# Sequence variants of a nanobody against an AlkB-like domain protein

The target is the alpha-ketoglutarate-dependent dioxygenase AlkB-like domain-containing protein from Rhabditida.

Target sequence: MKRLRYEKSHWDDAIHLYREREQRKWSPANEIVIQRIRDASFPPDAQHLTYVHILDLHKDGVIKPHIDSIRYCGDVITGVCLLSDAVMRLRHKDRKNELIVDLMLPRRCLYRMGEEGRYEFTHEVLSNEESMFNGQRVEKTRRISIICRDLPHPEHQAEAAAIKMKPIPEAA

Starting nanobody (VHH) sequence: EVQLVESGGGLVQAGGSLRLSCAASGSISSALLVGWYRQAPGKQRVVVASINSDGDTYYSNSVKGRFTISRDNAKNTVYLQMNSLKPEDTAVYYCWLLLLSMTEYWGQGTQVTVSS

In silico complex, binder last:
């Protein structure tokens, strides 16, 4: 059995023990699932980022607080949690010790961040050591996230269009 | 924490050149995009140049043909070679990167002043 290789450290230790990939093509069965995620989370006319972000997080891996780029990502971020439960913590970017919301994310859940949650709060996935919800431990194991995003607001689309995301095979 | 540290800024006469460097604490080869923004006095921060993981580059129209972005993945460093500088290039220049997670990181900025 081959050992899975994880990146030891992301950038300044923000994400530890992870693998990630950009996924643009799916099997027919999985395409139906992706379409259901998009239909549930975005308006029918939404313009989506063509890639879906897959993040495979080791059981000891963590995601530290951050806000997704306003220039390269739009109003809605949607994720599906696979394999593991986790606690997502939101903190208001300017009142980090005062405005804190914990979300229990059971495996197979879909979550949607929009509005103030998307722009004014950082989000993180707690380490297994810190993983508590309402005083109860929430064990985190290996977790896979399927993350769908829409295009940024029109005033930023020129910058985003100038970026060559990894090409879809027919475009390369 | 992510550390992006710019250097190479300064005062230069119009027509001159400067080379900005950005030392990164993490691997720039894993970033979706790395680049430079600038903010002139009283204006908004705007993109100057960027380079993706495949080496494809983008330049704003105001700097195209005069500036060159490059990177050295082994040194985790991004460069901006600025030639034929004009007074309107005067700004604070920020190193910047974007990860697949859509997390952005910014340097503290380096001042470039182009005298006429």
């Amino acid at each position: 059995m081959k050992r899975l290789r994880y990146e030891k450290s992301h950038w300044d230790d923000a994400i530890h023990l992870y693998r990630e990939r950009e996924q643009r093509k799916w099997s027919p069965a999985n395409e139906i699932v992706i379409q259901r995620i998009r239909d549930a989370s975005f308006p029918p006319d939404a313009q989506h980022l063509t890639y879906v972000h897959i993040l495979d997080l080791h059981k000891d891996g963590v995601i530290k607080p951050h806000i997704d780029s306003i220039r390269y990502c739009g109003d809605v971020i949607t994720g599906v949690c696979l394999l593991s439960d986790a606690v997502m913590r939101l903190r208001h970017k300017d009142r980090k010790n005062e405005l804190i919301v914990d979300l229990m994310l059971p495996r197979r859940c879909l979550y949607r961040m929009g509005e103030e949650g998307r722009y004014e709060f950082t989000h993180e996935v707690l380490s297994n050591e810190e993983s508590m919800f309402n005083g109860q431990r929430v064990e985190k194991t290996r977790r896979i996230s399927i993350i769908c995003r829409d295009l940024p607001h029109p005033e930023h689309q020129a910058e985003a269009a100038a970026i060559k995301m990894k090409p879809i095979p027919e475009a390369a | 924490e992510v550390q992006l540290v710019e250097s190479g800024g300064g005062l230069v006469q119009a027509g001159g050149s400067l080379r900005l460097s950005c030392a990164a604490s993490g691997s720039i080869s894993s970033a979706l995009l790395v680049g430079w923004y600038r903010q002139a006095p009283g204006k908004q921060r705007v993109v100057v140049a960027s380079i993706n993981s495949d080496g494809d580059t983008y330049y704003s129209n105001s700097v195209k043909g005069r500036f060159t972005i490059s990177r050295d993945n082994a040194k985790n460093t991004v460069y901006l070679q600025m030639n034929s500088l004009k007074p309107e290039d005067t700004a604070v220049y920020y190193c910047w990167l974007l990860l697949l997670s859509m997390t952005e990181y910014w340097g503290q900025g380096t001042q470039v002043t182009v005298s006429s």

Every structure and outcome below is a structure prediction model's view of the interface; none is a laboratory measurement. Residues are numbered sequentially along each chain, not by an antibody scheme.

## L100V + S101H

Both swaps sit in CDR3 of the starting design. The binder's Leu100 packs against the target's Glu20, Glu22, Tyr51 and His53, and its backbone hydrogen-bonds to Tyr51. The neighbouring Ser101 makes a backbone hydrogen bond to target Arg149.

If L100V + S101H is engineered into this binder, the target is predicted to find it an essentially unchanged partner, and the starting design stays the running best. Val100 keeps Glu20 and His53 but loses Tyr51. His101 gives up Arg149, packs on target His10 and Ile15, and hydrogen-bonds to Asp12. The shorter Val plausibly costs some contact that the larger, polar His repays.

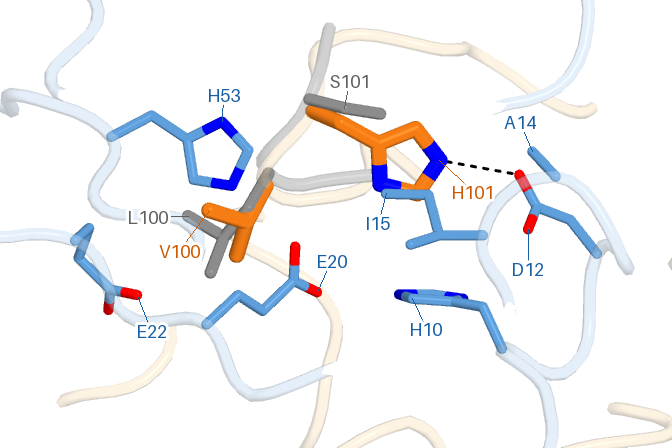
Close-up of L100V and S101H, with the old side chains in gray, the new ones in orange and target residues, including Asp12, Ile15, Glu20 and His53, in blue. Dashes in these pictures mark polar contacts in a single prediction; only those that persist from model to model count as bonds in the text.

## G26V + L33V

Both positions are in CDR1. The binder's Gly26 has only a passing contact with target Trp11, while Leu33 packs on the target's Tyr72 and Ile163.

Turning to G26V + L33V, the pair is not expected to change binding noticeably, and the running best stands. Val26 still only grazes Trp11, and Val33 still reaches Tyr72 and Ile163. Elsewhere, binder Asn52 gains contacts with Ile163, while framework residues Val2 and Leu4 lose theirs with Trp11. Val is smaller than Leu but equally nonpolar, which may be why position 33 keeps its contacts here.

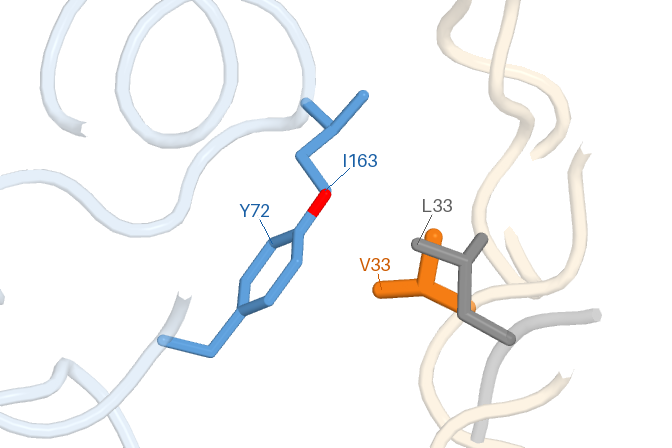
Close-up of L33V beside the target's Tyr72 and Ile163.

## L97I + T103Y

These CDR3 swaps also start from the original design. The binder's Leu97 packs on target Trp11, and Thr103 packs on target His66.

It is L97I + T103Y whose consequences are reported here: predicted binding holds about level, and the running best is kept. Ile97 retains Trp11, as might be expected of a nonpolar side chain of the same size. Tyr103 reaches further than Thr, packing on target Ala14, Ile15 and His66 and hydrogen-bonding to His66 and to the backbone of Lys64. These additional contacts bring no clear predicted gain, and the contacts do not say why.

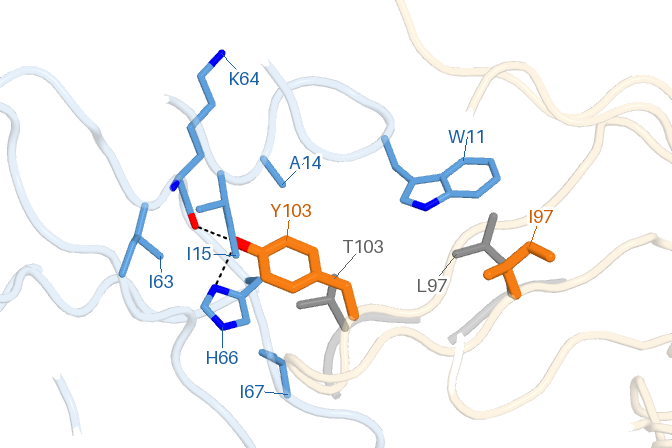
Close-up of L97I and T103Y, with target residues including Trp11, Ala14, Ile15, Lys64 and His66.

## L33W + S101D

The variant pairs a CDR1 swap with one in CDR3. In the running best, Leu33 packs on the target's Tyr72 and Ile163, and the backbone of Ser101 hydrogen-bonds to Arg149.

If L33W + S101D is engineered into this binder, the target is expected to find it a far looser partner, so neither swap is carried forward. The model cannot place either new side chain with confidence, leaving no contacts to interpret. Trp is much bulkier than Leu and may not fit the same space, but the pair does not show which swap does the damage.

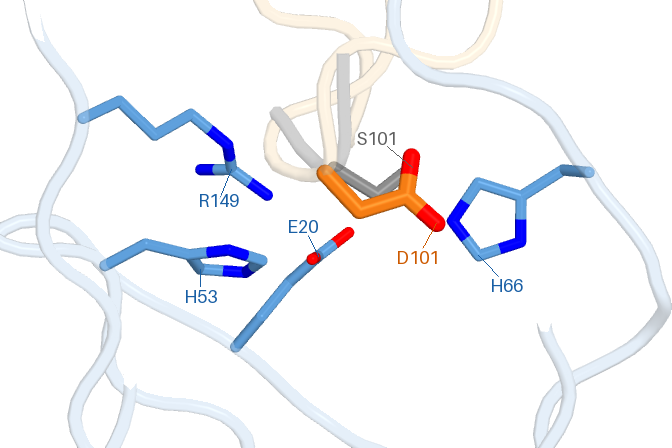
Close-up of S101D, with the target's Glu20, His53, His66 and Arg149.

## L99R

This single swap is in CDR3, where the binder's Leu99 packs on the target's His10 and Trp11.

Turning to L99R, the swap is predicted to help binding, and the variant becomes the running best; Arg99 is present in everything that follows. The new side chain still packs on Trp11, adds Tyr18 through both packing and a hydrogen bond, and forms a salt bridge with Glu20. A positive charge close to an acidic target residue is the likely benefit, since Leu can offer neither charge nor hydrogen bonds.

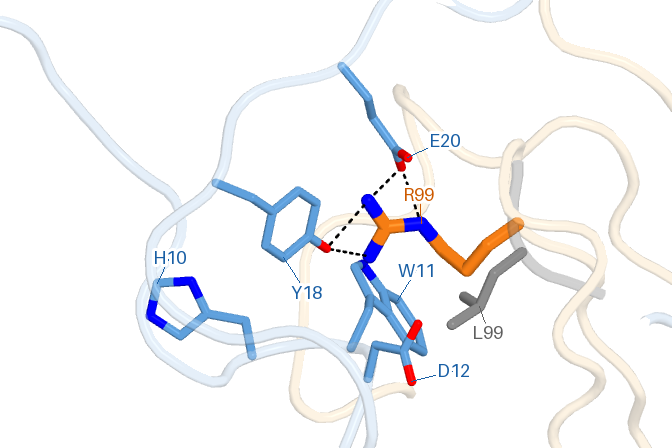
Close-up of L99R, with target residues including Trp11, Tyr18 and Glu20.

## R99N

The same position is changed again, now from Arg. In the running best, Arg99 packs on target Trp11 and Tyr18, hydrogen-bonds to Tyr18 and pairs with Glu20.

It is R99N whose consequences are reported here: binding is predicted to worsen, and Arg99 is retained. Asn99 has only a fleeting contact with His10. Asn is polar but shorter than Arg and uncharged, so it cannot replace the salt bridge. With nothing else altered, the predicted loss belongs to this swap.

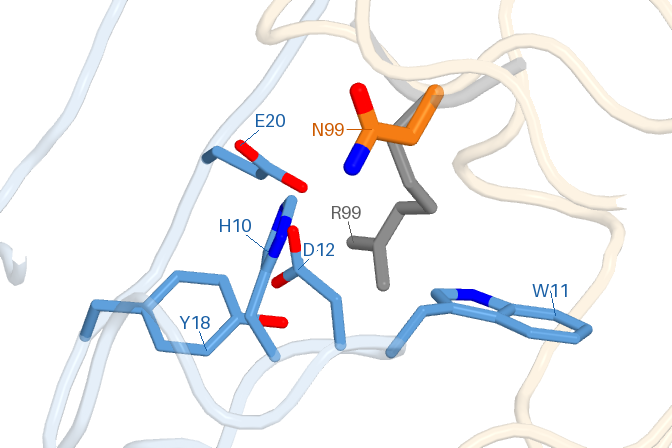
Close-up of R99N, with target residues including His10, Trp11, Tyr18 and Glu20.

## L33M + L98W

One swap is in CDR1 and the other in CDR3. The binder's Leu33 packs on target Tyr72, Ala162 and Ile163, and Leu98 also packs on Tyr72.

If L33M + L98W is engineered into this binder, the target is predicted to find it a much looser partner, and the running best is unchanged. Neither Met33 nor Trp98 settles into a reliable predicted position. The extra bulk of Trp could be hard to accommodate at position 98, but the contacts cannot confirm this or separate the two effects.

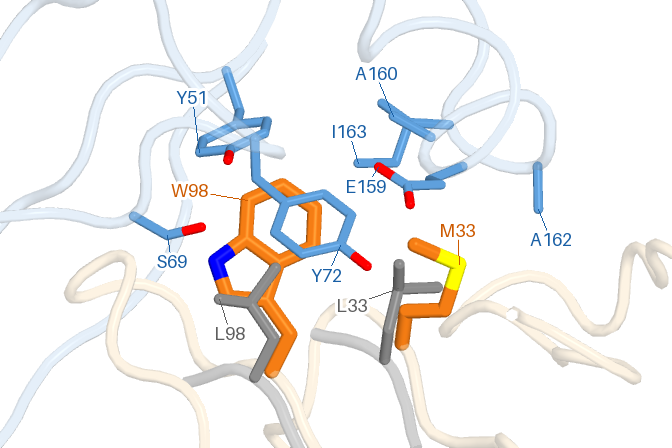
Close-up of L33M and L98W, with target residues including Tyr72, Ala162 and Ile163.

## T103K + E104Y

These are neighbours in CDR3. In the running best, the binder's Thr103 packs on and hydrogen-bonds to target Asp12, while Glu104 does the same with target Ser69.

Turning to T103K + E104Y, the pair is predicted to hurt binding badly, and both original residues are kept. The model gives no dependable placement for Lys103 or Tyr104. Replacing Glu with Tyr removes a negative charge and adds bulk, either of which might matter, though the share due to Lys103 is unknown.

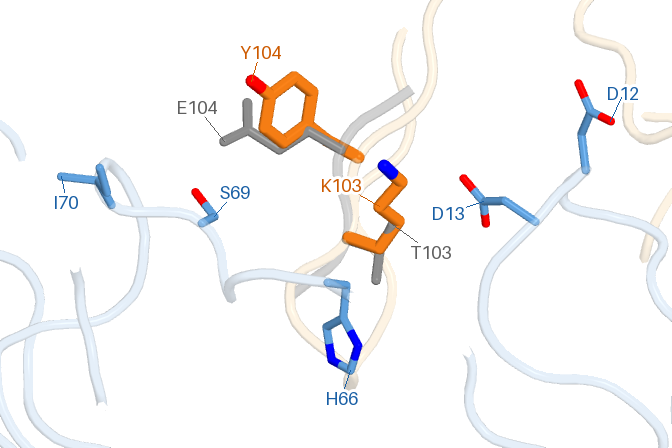
Close-up of T103K and E104Y, with target residues including Asp12, His66 and Ser69.

## G26L + Y58K

The swaps fall in CDR1 and CDR2. The binder's Gly26 only brushes target Trp11, and Tyr58 packs on target Ala158.

It is G26L + Y58K whose consequences are reported here: predicted binding holds at about the same level, and the running best stays. Leu26 packs on target His10, and Lys58 packs on Ala162 instead of Ala158. Binder Tyr37 gains a hydrogen bond to Glu159, while Leu4, Ala24 and the backbone of Ser27 lose contacts with Trp11. Gains and losses may roughly cancel.

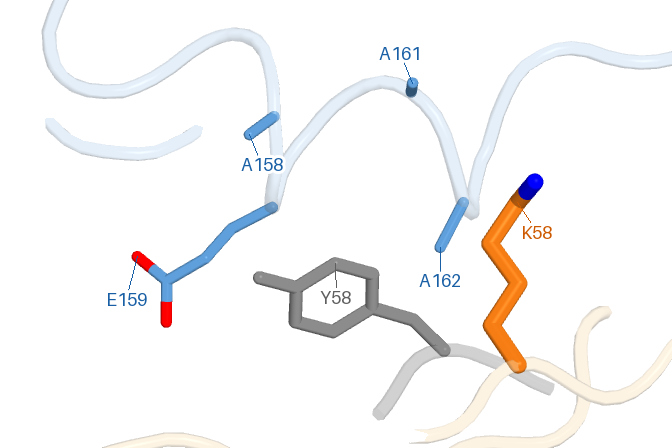
Close-up of Y58K, with the target's Ala158, Glu159, Ala161 and Ala162.

## S27T + Y58R

CDR1 and CDR2 are again paired. The binder's Ser27 makes a backbone hydrogen bond to target Trp11, and Tyr58 packs on Ala158.

If S27T + Y58R is engineered into this binder, the target is expected to find it a partner of about the same quality, so the running best remains. Thr27 keeps the backbone hydrogen bond and adds one to target Glu7. Arg58, like Lys58 before it, packs on Ala162. Binder Ser53 and Tyr37 gain hydrogen bonds to target Glu22 and Glu159, while Val47 loses its packing on Glu159. Thr retains the hydroxyl of Ser, a mild change in keeping with the result.

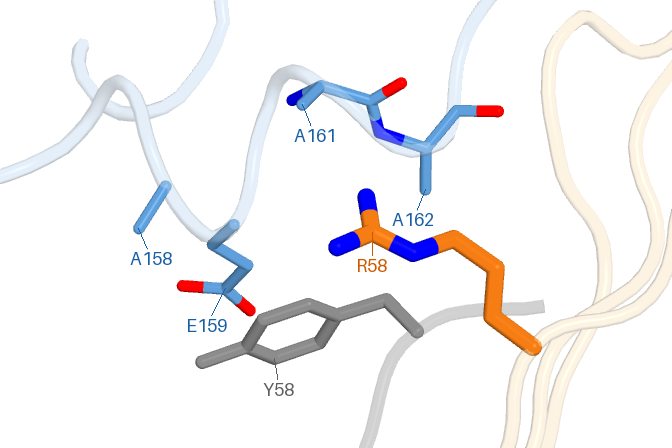
Close-up of Y58R, with the target's Ala158, Glu159, Ala161 and Ala162.

## L33V + E104D

L33V returns, now on the background carrying Arg99. The binder's Leu33 packs on target Tyr72, Ala162 and Ile163; Glu104 packs on and hydrogen-bonds to Ser69.

Turning to L33V + E104D, the pair is predicted to hurt binding, and neither swap is adopted. Val33 retains only Ile163, and Asp104 merely skims Tyr72, losing Ser69. New hydrogen bonds from binder Tyr37 and Ser53 to target Glu159 and Glu22 do not make up the difference. Asp carries the same charge as Glu on a shorter side chain, so it may fall short of Ser69. L33V was roughly neutral in its earlier pairing, which hints at E104D without proving it.

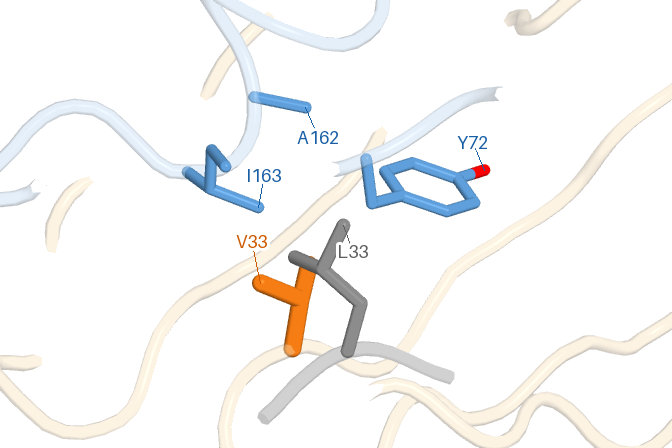
Close-up of L33V, with the target's Tyr72, Ala162 and Ile163.

## Y58N + T103I

This variant joins CDR2 and CDR3. The binder's Tyr58 packs on target Ala158, and Thr103 packs on and hydrogen-bonds to Asp12.

It is Y58N + T103I whose consequences are reported here: binding is predicted to improve, and both swaps enter the new running best alongside Arg99. Asn58 packs on Ala162. Ile103 gives up Asp12 and packs on target Ile15 and His66. Two other contacts disappear: binder Val47 with Glu159, and the hydrogen bond from Asn52 to the backbone of Ala162. Nonpolar contact between Ile103 and Ile15 may contribute, but the swaps arrive together and cannot be credited separately.

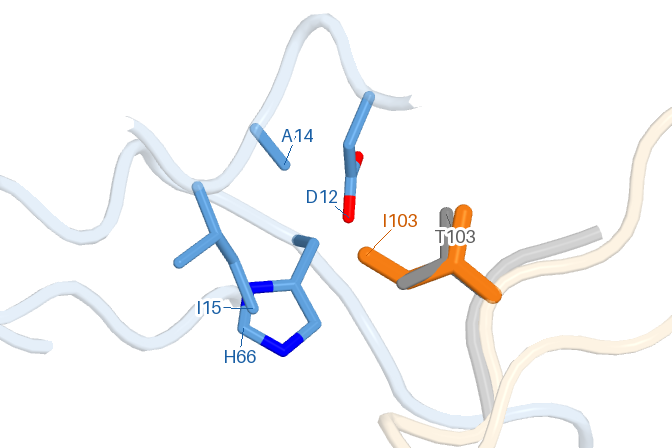
Close-up of T103I, with the target's Asp12, Ala14, Ile15 and His66.

## W96A + Y105W

Both residues are aromatic and lie in CDR3. The binder's Trp96 packs on target Tyr72; Tyr105 packs on Trp11 and Asp12 and hydrogen-bonds to Asp12.

If W96A + Y105W is engineered into this binder, the target is predicted to find it a far looser partner, and the running best is kept. Ala96 has no lasting contact with the target, and Trp105 scarcely meets Asp12. Binder Asp54 and Asp56 gain salt bridges with target Lys164, yet the predicted loss is large. Ala lacks the aromatic surface of Trp, a likely part of the cause, though the role of Trp105 is not isolated.

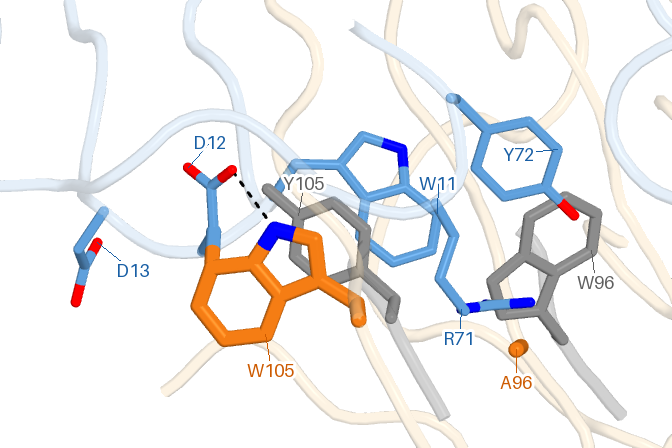
Close-up of W96A and Y105W, with target residues including Trp11, Asp12 and Tyr72.

## G55D

This lone swap is in CDR2, at a glycine with no lasting contact with the target.

Turning to G55D, it is not expected to change binding appreciably, and Gly55 stays. Asp55 makes no steady contact either. A side chain that does not engage the target would plausibly have little effect, even when it brings a charge.

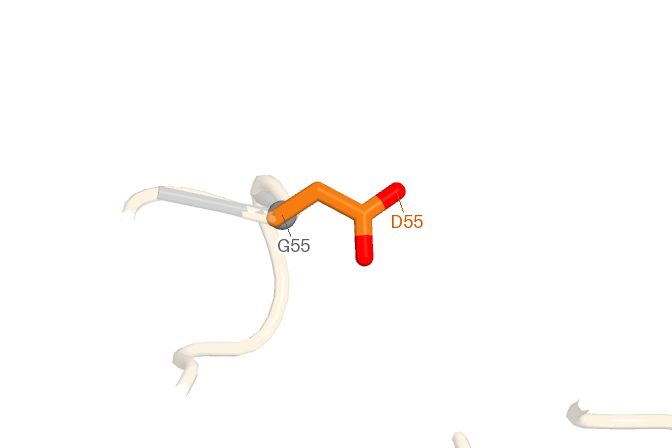
Close-up of G55D, drawn without target residues because none is close enough.

## S101F + E104N

Two CDR3 positions are revisited. In the running best, the binder's Ser101 touches several target residues only lightly, among them Asp12, His66 and Arg149. Glu104 packs on and hydrogen-bonds to Ser69 and forms a salt bridge with Arg71.

It is S101F + E104N whose consequences are reported here: binding is predicted to worsen greatly, and both swaps are dropped. Phe101 gains packing on target Ile15, His53, Leu55, Ile63 and His66. Asn104 keeps the hydrogen bond to Ser69 but not the salt bridge. Asn has no charge to offer Arg71, which may account for part of the loss; more packing by Phe101 evidently does not rescue the prediction.

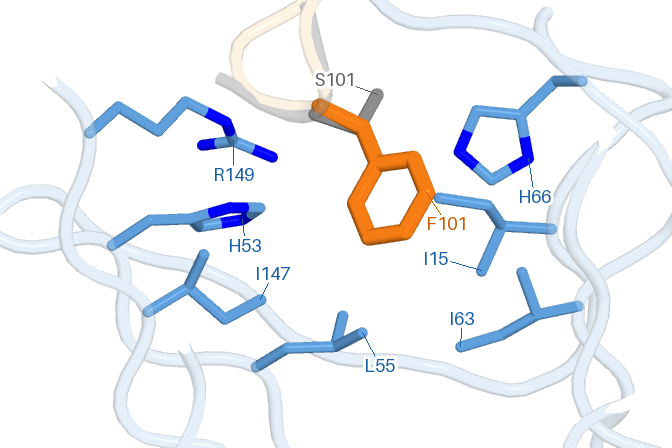
Close-up of S101F, with target residues including Ile15, His53, Leu55, Ile63 and His66.

## D54N + L100I

The swaps are in CDR2 and CDR3. The binder's Asp54 forms a salt bridge with target Arg24. Leu100 packs on Glu20, Arg21, Glu22, Tyr51 and His53, with a backbone hydrogen bond to Arg149.

If D54N + L100I is engineered into this binder, the target is predicted to find it a tighter partner, and the variant becomes the running best. Asn54 loses the salt bridge and packs on target Met165. Ile100 keeps every packing partner of Leu100, and its backbone now hydrogen-bonds to Tyr51 as well as Arg149. Ile is as large and nonpolar as Leu, consistent with the retained packing, but the contacts do not reveal which swap brings the gain.

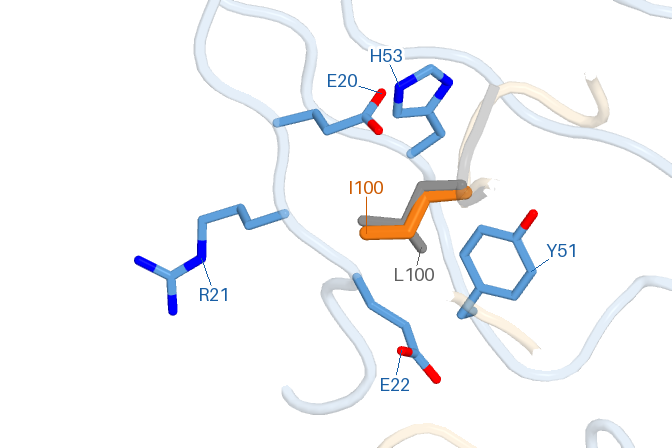
Close-up of L100I, with the target's Glu20, Arg21, Glu22, Tyr51 and His53.

## The final design

The last running best is the best design overall. It combines D54N, Y58N, L99R, L100I and T103I, and is predicted to bind far better than the starting nanobody.

Final nanobody sequence: EVQLVESGGGLVQAGGSLRLSCAASGSISSALLVGWYRQAPGKQRVVVASINSNGDTNYSNSVKGRFTISRDNAKNTVYLQMNSLKPEDTAVYYCWLLRISMIEYWGQGTQVTVSS

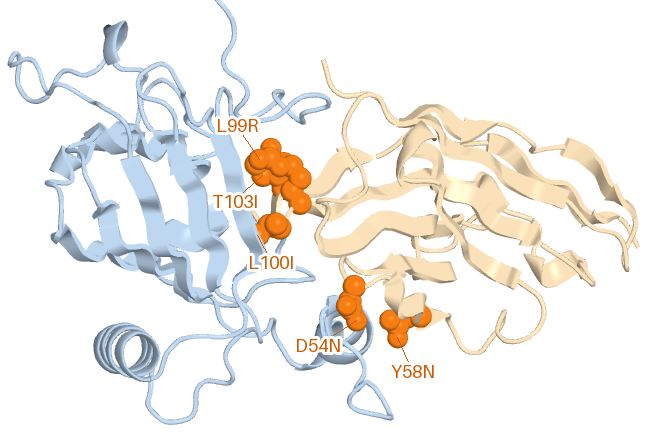
The whole final complex, with the target in pale blue, the binder in pale orange and the side chains that differ from the start as orange spheres.

## What this target wants from a binder

The predictions favor a nanobody that engages this target mainly through CDR3, with support from CDR1 and CDR2. The clearest lesson is at position 99, where single swaps isolate the effect: a long, positively charged Arg that reaches target Glu20 and Tyr18 is favored over both Leu and Asn.

Position 100 suits a sizeable nonpolar side chain against Glu20, Tyr51 and His53. Ile appears in an improved pair and Val in a neutral one, so the preference for Ile is tentative. Position 103 tolerates Tyr and may favor Ile, which packs near Ile15 and His66; Lys appears only in a much poorer pair.

At position 104, Glu is best kept for Ser69 and Arg71. Asp, Asn and Tyr all appear in weaker predicted variants, though always with a second swap. Similar caution applies to Trp96 and Leu98, which pack on Tyr72, and to Tyr105 near Trp11: changes there accompany large predicted losses but are never tested alone. Position 101 accepts His in a neutral pair, while Asp and Phe occur in much poorer ones.

In CDR1, Leu33 is the safe choice beside Tyr72 and Ile163. Val gives mixed results, and the pairs containing Trp or Met fare far worse. In CDR2, Asn at 54 and 58 belongs to improved pairs without separate proof of its value, Lys and Arg at 58 look neutral, and position 55 offers little to gain from Asp.

Overall, the predictions favor matching charge at Glu20 and Arg71, keeping nonpolar and aromatic contact around Tyr72 and Trp11, and avoiding bulky replacements in settled parts of the interface. A longer list of contacts is not by itself a sign of a better binder.